# Editing a nanobody against a bacterial CHC2 zinc finger protein

The target was a bacterial protein containing a CHC2-type zinc finger domain. The site lay mostly on its strands, which presented L37, V51, L58 and Y60, and on neighbouring loops bearing the charged K34, D45 and K56 along with L62. The binder was a nanobody, numbered here sequentially along the chain rather than by an antibody scheme.

Target sequence: MARIPEQEIERLKAEVSLQRLVEAKGVTLARQGKDWLGCCPFHADRTPSLVVSPGKNLWYCLGACATGGTVIDWVMKAERVSFRHAVELLRNDAPLTGPVVRQATVPKLAAPVGAGQSDHRRRGRR

Starting nanobody: QVQLQESGGGLVQAGGSLRLSCATSTHISDDDLMAWFRQAPGKEREFVAVLLVSGDITDYANSVKNRFTISRDNAKNTVYLQMNSLKPEDTAVYYCAAQKFTSSSLSFDDAANWGQGTQVTVSS

This is the structural model for those sequences.
């Protein structure tokens, strides 16, 4: 019920590696310059159209989806959950090595998660 | 706001080639997504090709794959669409579009800047 602090949202966007989440979803990524390319899991196309930018920590599906976003947007789409539920999933995915690891893979997010109890979508995640 | 100007359209026989140009009013940067769309009369606008400038990563509609090539020349602030083996079904107005790859990125329909279009007509 309480609004998620903006500081927490910014922390997740900065510290959770999108590339590792994408790989944990089973997407094989191949390097293309500064970015990585793979087949988008969100549409039925075998052409590599998903771009993952580690430097920006952003993703974008070229062509068919023509959309992208942050790690939060990825989890919302990949797990079909609300913004609040996506944030909760990312919060609970602490690094296996103890300290906050910006590049660590978070295996807990690779597993399917049931529907969130709230469909409140926070488009104002600024 | 980037301004986009297409050129290079015209009438061509089936099997022929054309190169479209899209001049941009600003420098083409690594954060740019550049695209071509087309619209035939009575049809919805459809995706043709897209280029992410960083790494020159491209994608194409299945109907044009292996016939069309998107490219860029940053020194000229220009994006190109090379169209080979043209078919009558390629007849359309072709539009250039530009969008930034940022944390607030949206679909091309919502966030892109569009040119005014250039007509391509492919005769049988």

All structures and binding outcomes here were computed, and none was checked by experiment. Each step edited the running best and was compared with it.

## CDR1 and its neighbours

Step 1 was D31E, in CDR1, where the binder's D31 formed a salt bridge with the target's K56. Taken alone, this edit was predicted to make binding much weaker. The variant could not be docked with confidence. Glutamate keeps the charge but adds a methylene, so the bridge may have depended on aspartate's shorter reach.

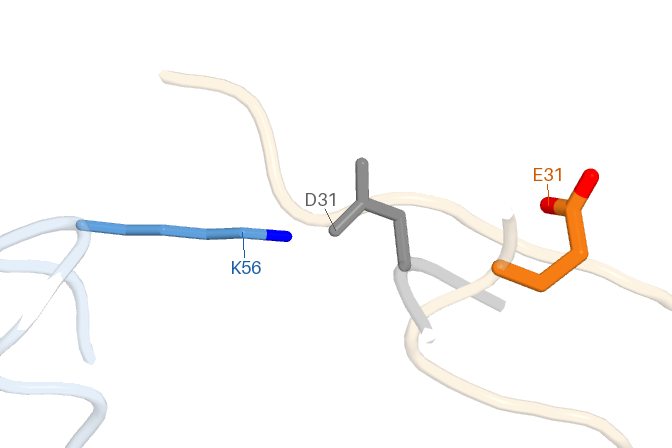
D31E beside the target's K56, with the old side chain gray, the new one orange and target residues blue. The close-ups each come from a single predicted structure, whose polar contacts are dashed; a bond that most other predictions lack is treated as absent in the text.

Step 2 combined D31E with S54D and S103M. In CDR2, S54 hydrogen-bonded to the target's D35, while S103 in CDR3 only grazed the target's L58 and T70. Of the two designs, the running best was the better predicted binder by far, and the variant had no reliable pose. An acid facing D35 could be repulsive, but D31E had done similar damage alone, so the other edits could not be judged.

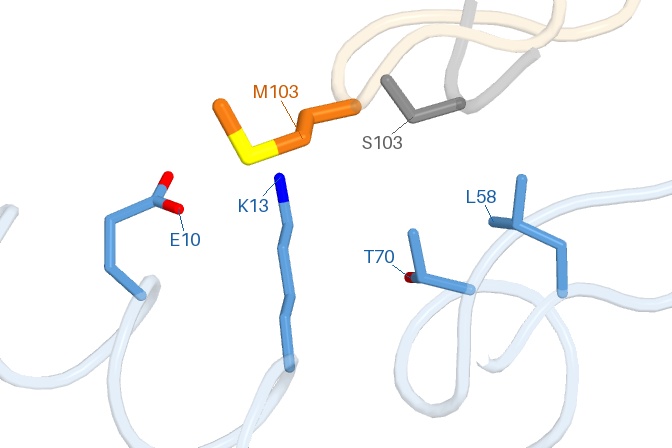
S103M, with target residues E10, K13, L58 and T70.

Step 3 paired L33V with F101Q. The binder's L33, in CDR1, rested against the target's Y60, and F101 in CDR3 lay across target residues V51, S53, L58, W59 and Y60. Together, the edits were a major setback for predicted binding. No convincing complex emerged. Both removed nonpolar surface near Y60, a plausible cause, though their shares could not be separated.

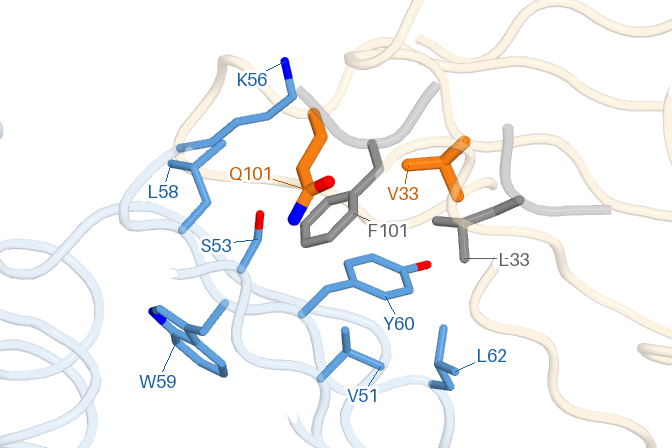
F101Q and L33V, with target residues including V51, L58, W59, Y60 and L62.

## The strand face and the D45 loop

Step 4 introduced D59Y and F101W. The binder's D59, in CDR2, touched the target's L62 but sat near the like charge of its D45, while F101 covered the strand patch just described. Honestly, this mutant looked like an improvement in the predictions. The new Y59 hydrogen-bonded to the target's D45 and packed against its T47, S49, L62 and G63. W101 kept the phenylalanine's partners and also reached the target's K56.

Replacing a repulsion with a hydrogen bond and enlarging an aromatic contact could both have helped, apparently outweighing the loss of binder L33's contact with target Y60 and framework F47's with target G63. Both edits were carried forward.

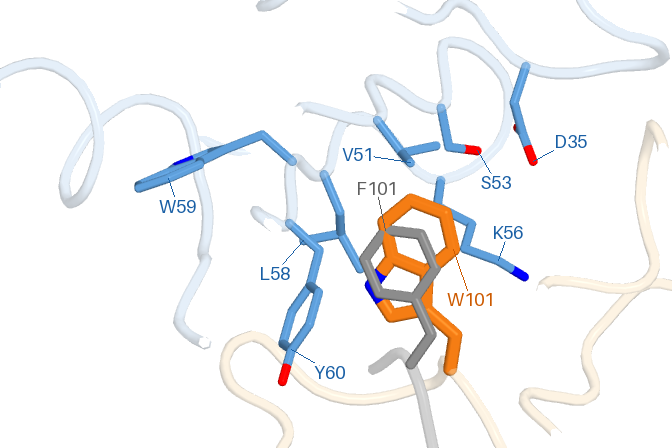
F101W, with target residues including V51, S53, K56, L58, W59 and Y60.

Step 5 tried W101Q, replacing the indole that spanned the target's strands from V51 to Y60. This variant was expected to bind far less tightly than the running best. Q101 hydrogen-bonded to the target's S53 and K56, but the packing was gone. Polar contacts seemed a poor substitute for covering that largely nonpolar surface.

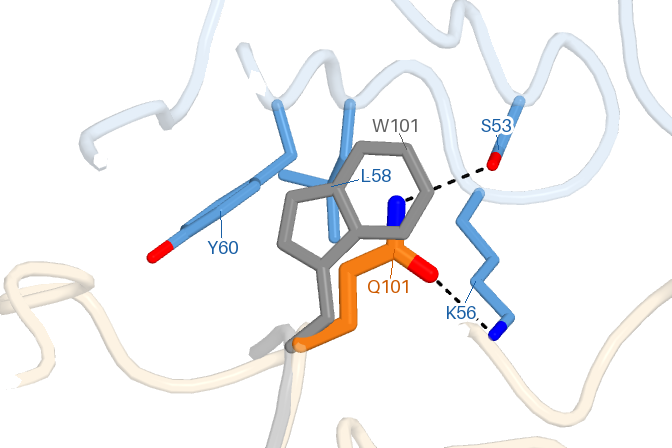
W101Q with target residues S53, K56, L58 and Y60, the old binder laid onto the new pose.

Step 6 made W101N, exchanging the same broad ring contact for a shorter amide. Between the two designs, the predictions heavily favored the running best. The variant found no dependable pose, consistent with asparagine being too small and polar to cover the patch.

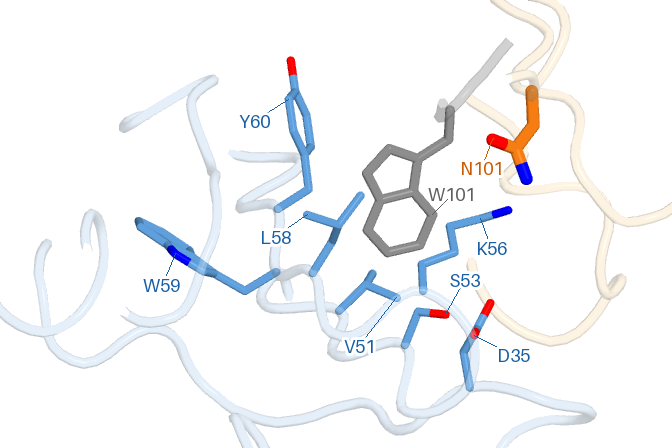
W101N laid onto the earlier design's pose, with target residues including V51, L58, W59 and Y60.

## The CDR2 turn and the middle of CDR3

Step 7 brought in G55R, S104T and S107N. In CDR2, G55 brushed the target's Q32 and G33. In CDR3, S104 lightly touched the target's L58, G68, G69, T70 and D73, and S107 had no lasting contact. The combination was a severe setback for modelled binding, and its placement on the target was uncertain. Arginine might have crowded the turn, but any of the edits could have been responsible.

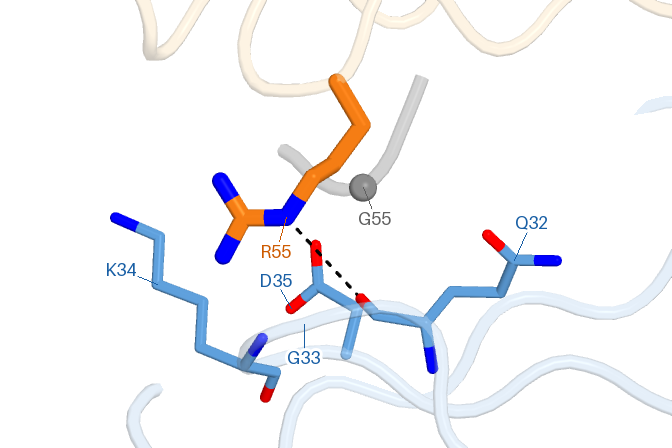
G55R, with target residues Q32, G33, K34 and D35.

Step 8 was S103P, at a serine that just skimmed the target's L58. The mutant looked like a wash in the predictions and was not kept. Proline did pack against L58, the binder's L33 regained target Y60, and W101 gained packing on target D35 and a hydrogen bond to the backbone of target W59. However, the binder's L106 lost its packing on Y60, so gains and losses may have cancelled.

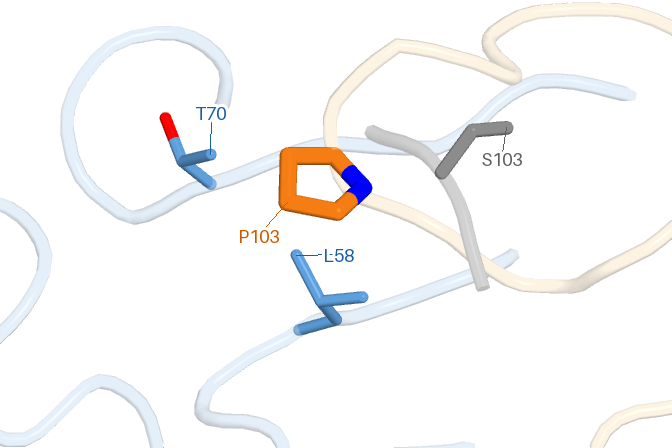
S103P, with target residues L58 and T70.

Step 9 combined G55S, S103G and S105Q. The old residues made only glancing contacts with the target: G55 with Q32 and G33, S103 with L58, and S105 with G68. Taken as a set, the edits were predicted to tighten binding. S55 hydrogen-bonded through its backbone to the target's Q32, and both bonded to and packed against its D35. G103 still only skimmed L58, and Q105 had no steady partner.

A small hydroxyl suits a nearby carboxylate, making S55 the most visible explanation, although nothing isolated it. All three edits joined the running best.

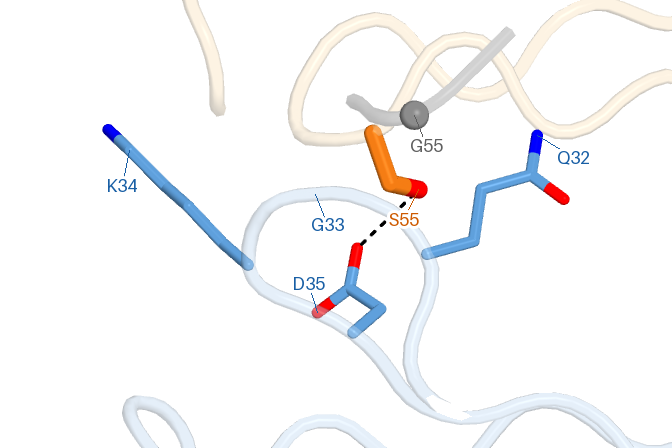
G55S, with target residues Q32, G33, K34 and D35.

## Across the centre of the interface

Step 10 tested Y59L. The binder's tyrosine had bonded to the target's D45 and lain against its T47, S49, L62 and G63. Of the two designs, the better predicted binder was the running best. Leucine held on to S49 and L62 but lost the rest, suggesting that tyrosine's reach and hydroxyl offered more than hydrophobicity alone.

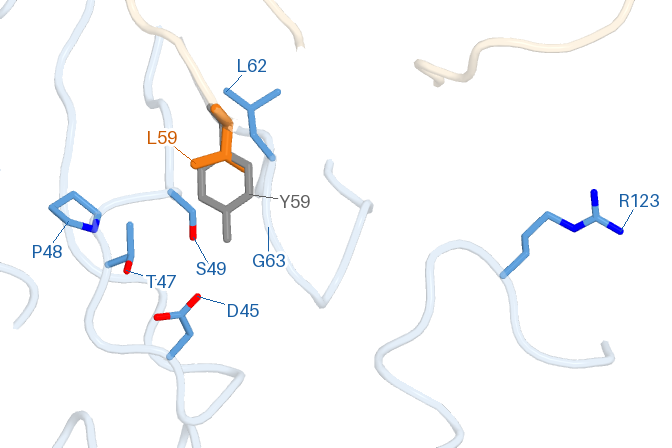
Y59L, with target residues including D45, T47, S49, L62 and G63.

Step 11 was W101D, again replacing the ring that lay over the target's L58, W59 and Y60. In this binder, the edit was a large setback for computed binding. The pose shifted, and D101 made no consistent contact, despite the target's K56 bordering the patch. Like both amides, aspartate probably failed to supply the broad nonpolar face needed there.

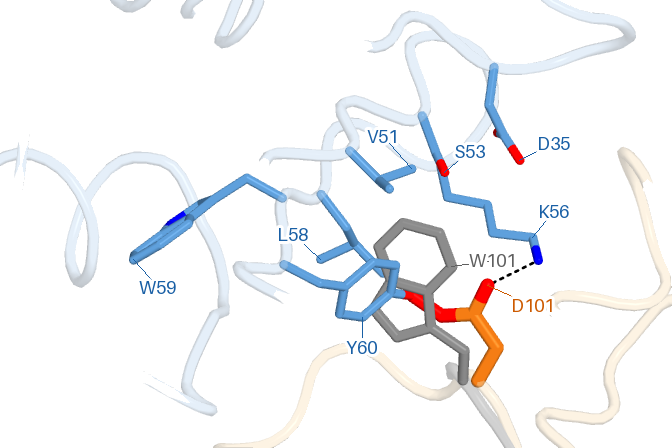
W101D, with target residues including V51, K56, L58, W59 and Y60.

## CDR2 against the strands

Step 12 paired S54K with G103Y. The binder's S54 hydrogen-bonded to the target's D35, and G103 lay at the fringe of its L58. This mutant looked like a big step backward in the predictions, with no trustworthy pose. Lysine might seem a natural partner for D35, but the target's K34 and K56 were also in that region. Charge repulsion or the added bulk at either position could have been the trouble.

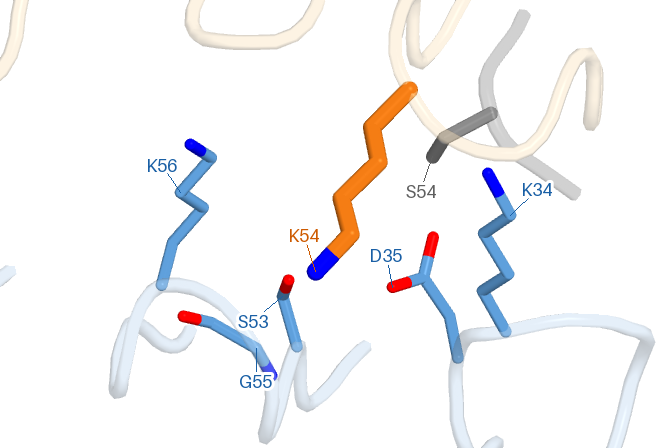
S54K, with target residues including K34, D35 and K56.

Step 13 made L52N, I57Y and G103T. In CDR2, L52 packed against the target's V51 and I57 against its Q32, L37 and V51, while G103 in CDR3 grazed its L58. The variant was expected to bind much less tightly than the running best. N52 hydrogen-bonded to the target's D35. Y57 kept Q32 and L37, reached the target's P48 and L62, and bonded to the P48 backbone. T103 remained marginal.

Neither CDR2 replacement touched V51, and the binder's S55 lost its bond to D35 while gaining packing on Q32. Uncovering V51 and disturbing that bond plausibly cost more than the new contacts returned.

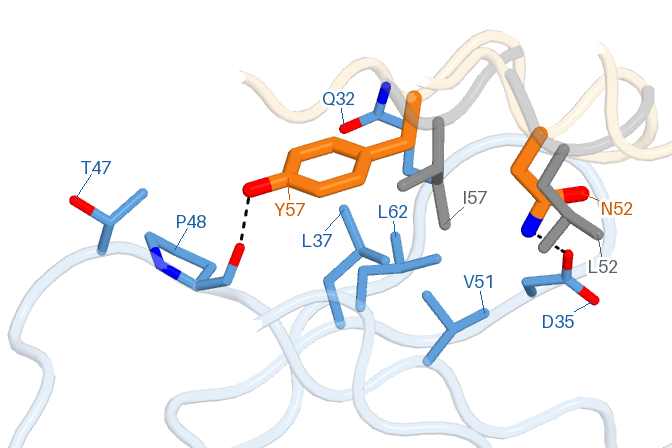
I57Y and L52N, with target residues including Q32, D35, L37, P48 and V51.

## Around the target's Y60

Step 14 was L106F, in CDR3, where leucine packed against the target's Y60 and hydrogen-bonded to it through the backbone. Neither design came out as the better predicted binder, so leucine stayed. F106 only brushed the target's Y60 and A66. Losing those closer contacts at no clear cost suggested that they contributed little.

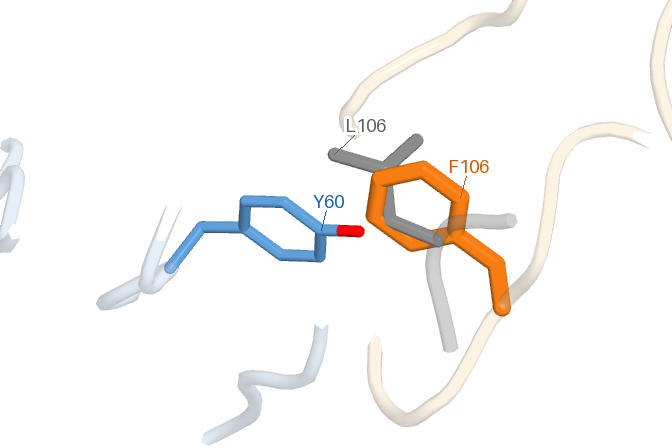
L106F beside the target's Y60.

Step 15 was L33I, in CDR1, where the leucine by then only grazed the target's L62. Introduced into this binder, the edit improved predicted binding, and it was kept. I33 packed against the target's Y60. The binder's D30 gained a backbone hydrogen bond to target K56, and S55 gained bonds to the backbone of target Q32 and K34. Meanwhile, binder I57 lost its packing on target L37, and L106 its packing on Y60. Isoleucine branches closer to the backbone, which may have seated CDR1 better without sacrificing nonpolar bulk.

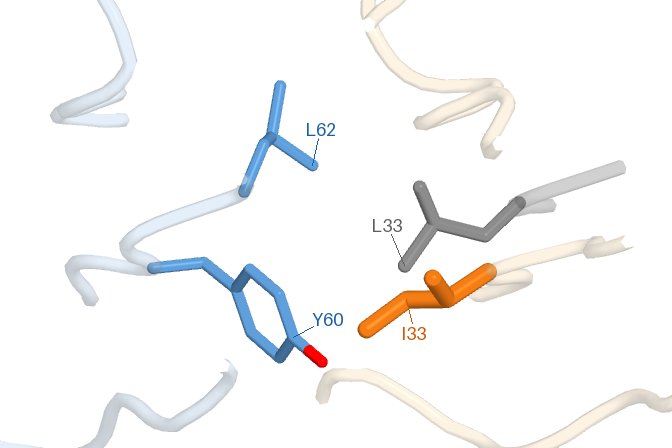
L33I, with target residues Y60 and L62.

## What this target wants

The best design overall carried L33I, G55S, D59Y, F101W, S103G and S105Q. It was predicted to bind far better than the start, with a confidently modelled interface.

Final nanobody: QVQLQESGGGLVQAGGSLRLSCATSTHISDDDIMAWFRQAPGKEREFVAVLLVSSDITYYANSVKNRFTISRDNAKNTVYLQMNSLKPEDTAVYYCAAQKWTGSQLSFDDAANWGQGTQVTVSS

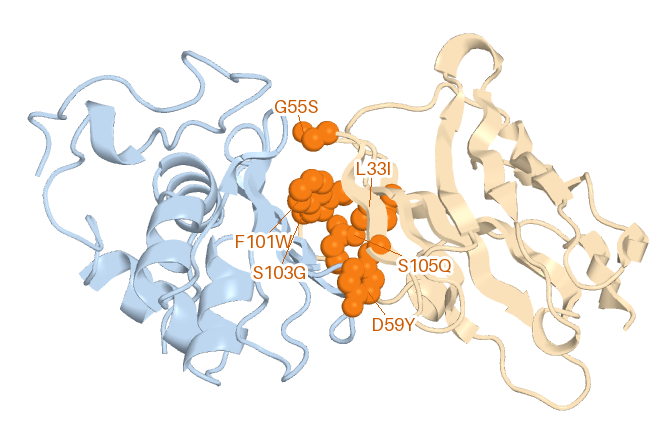
The whole final complex, with the target pale blue, the binder pale orange and side chains that differ from the start as orange spheres.

The predictions favored a large aromatic at binder position 101, covering the target's L58, W59 and Y60, and tyrosine at 59, reaching its D45 while packing on L62. Around these, the best design used aliphatic side chains: the binder's I33 on target Y60, V50 on L62, and L52 and I57 on V51.

At the edges, the favored design had short polar groups. The binder's D30 and D31 paired with the target's K34 and K56, and S54 and S55 bonded to its D35. In the final model, binder S104 also bonded to target D73, and Q105 packed on Y60 and made backbone bonds with T67 and G68, though neither position was tested alone.

The clearest things to avoid, by these predictions, were amides or an acid at 101, glutamate at 31 and leucine in place of tyrosine at 59. Charged residues at 54 or 55 and the uncovering of target V51 were also suspect, but appeared only alongside other edits.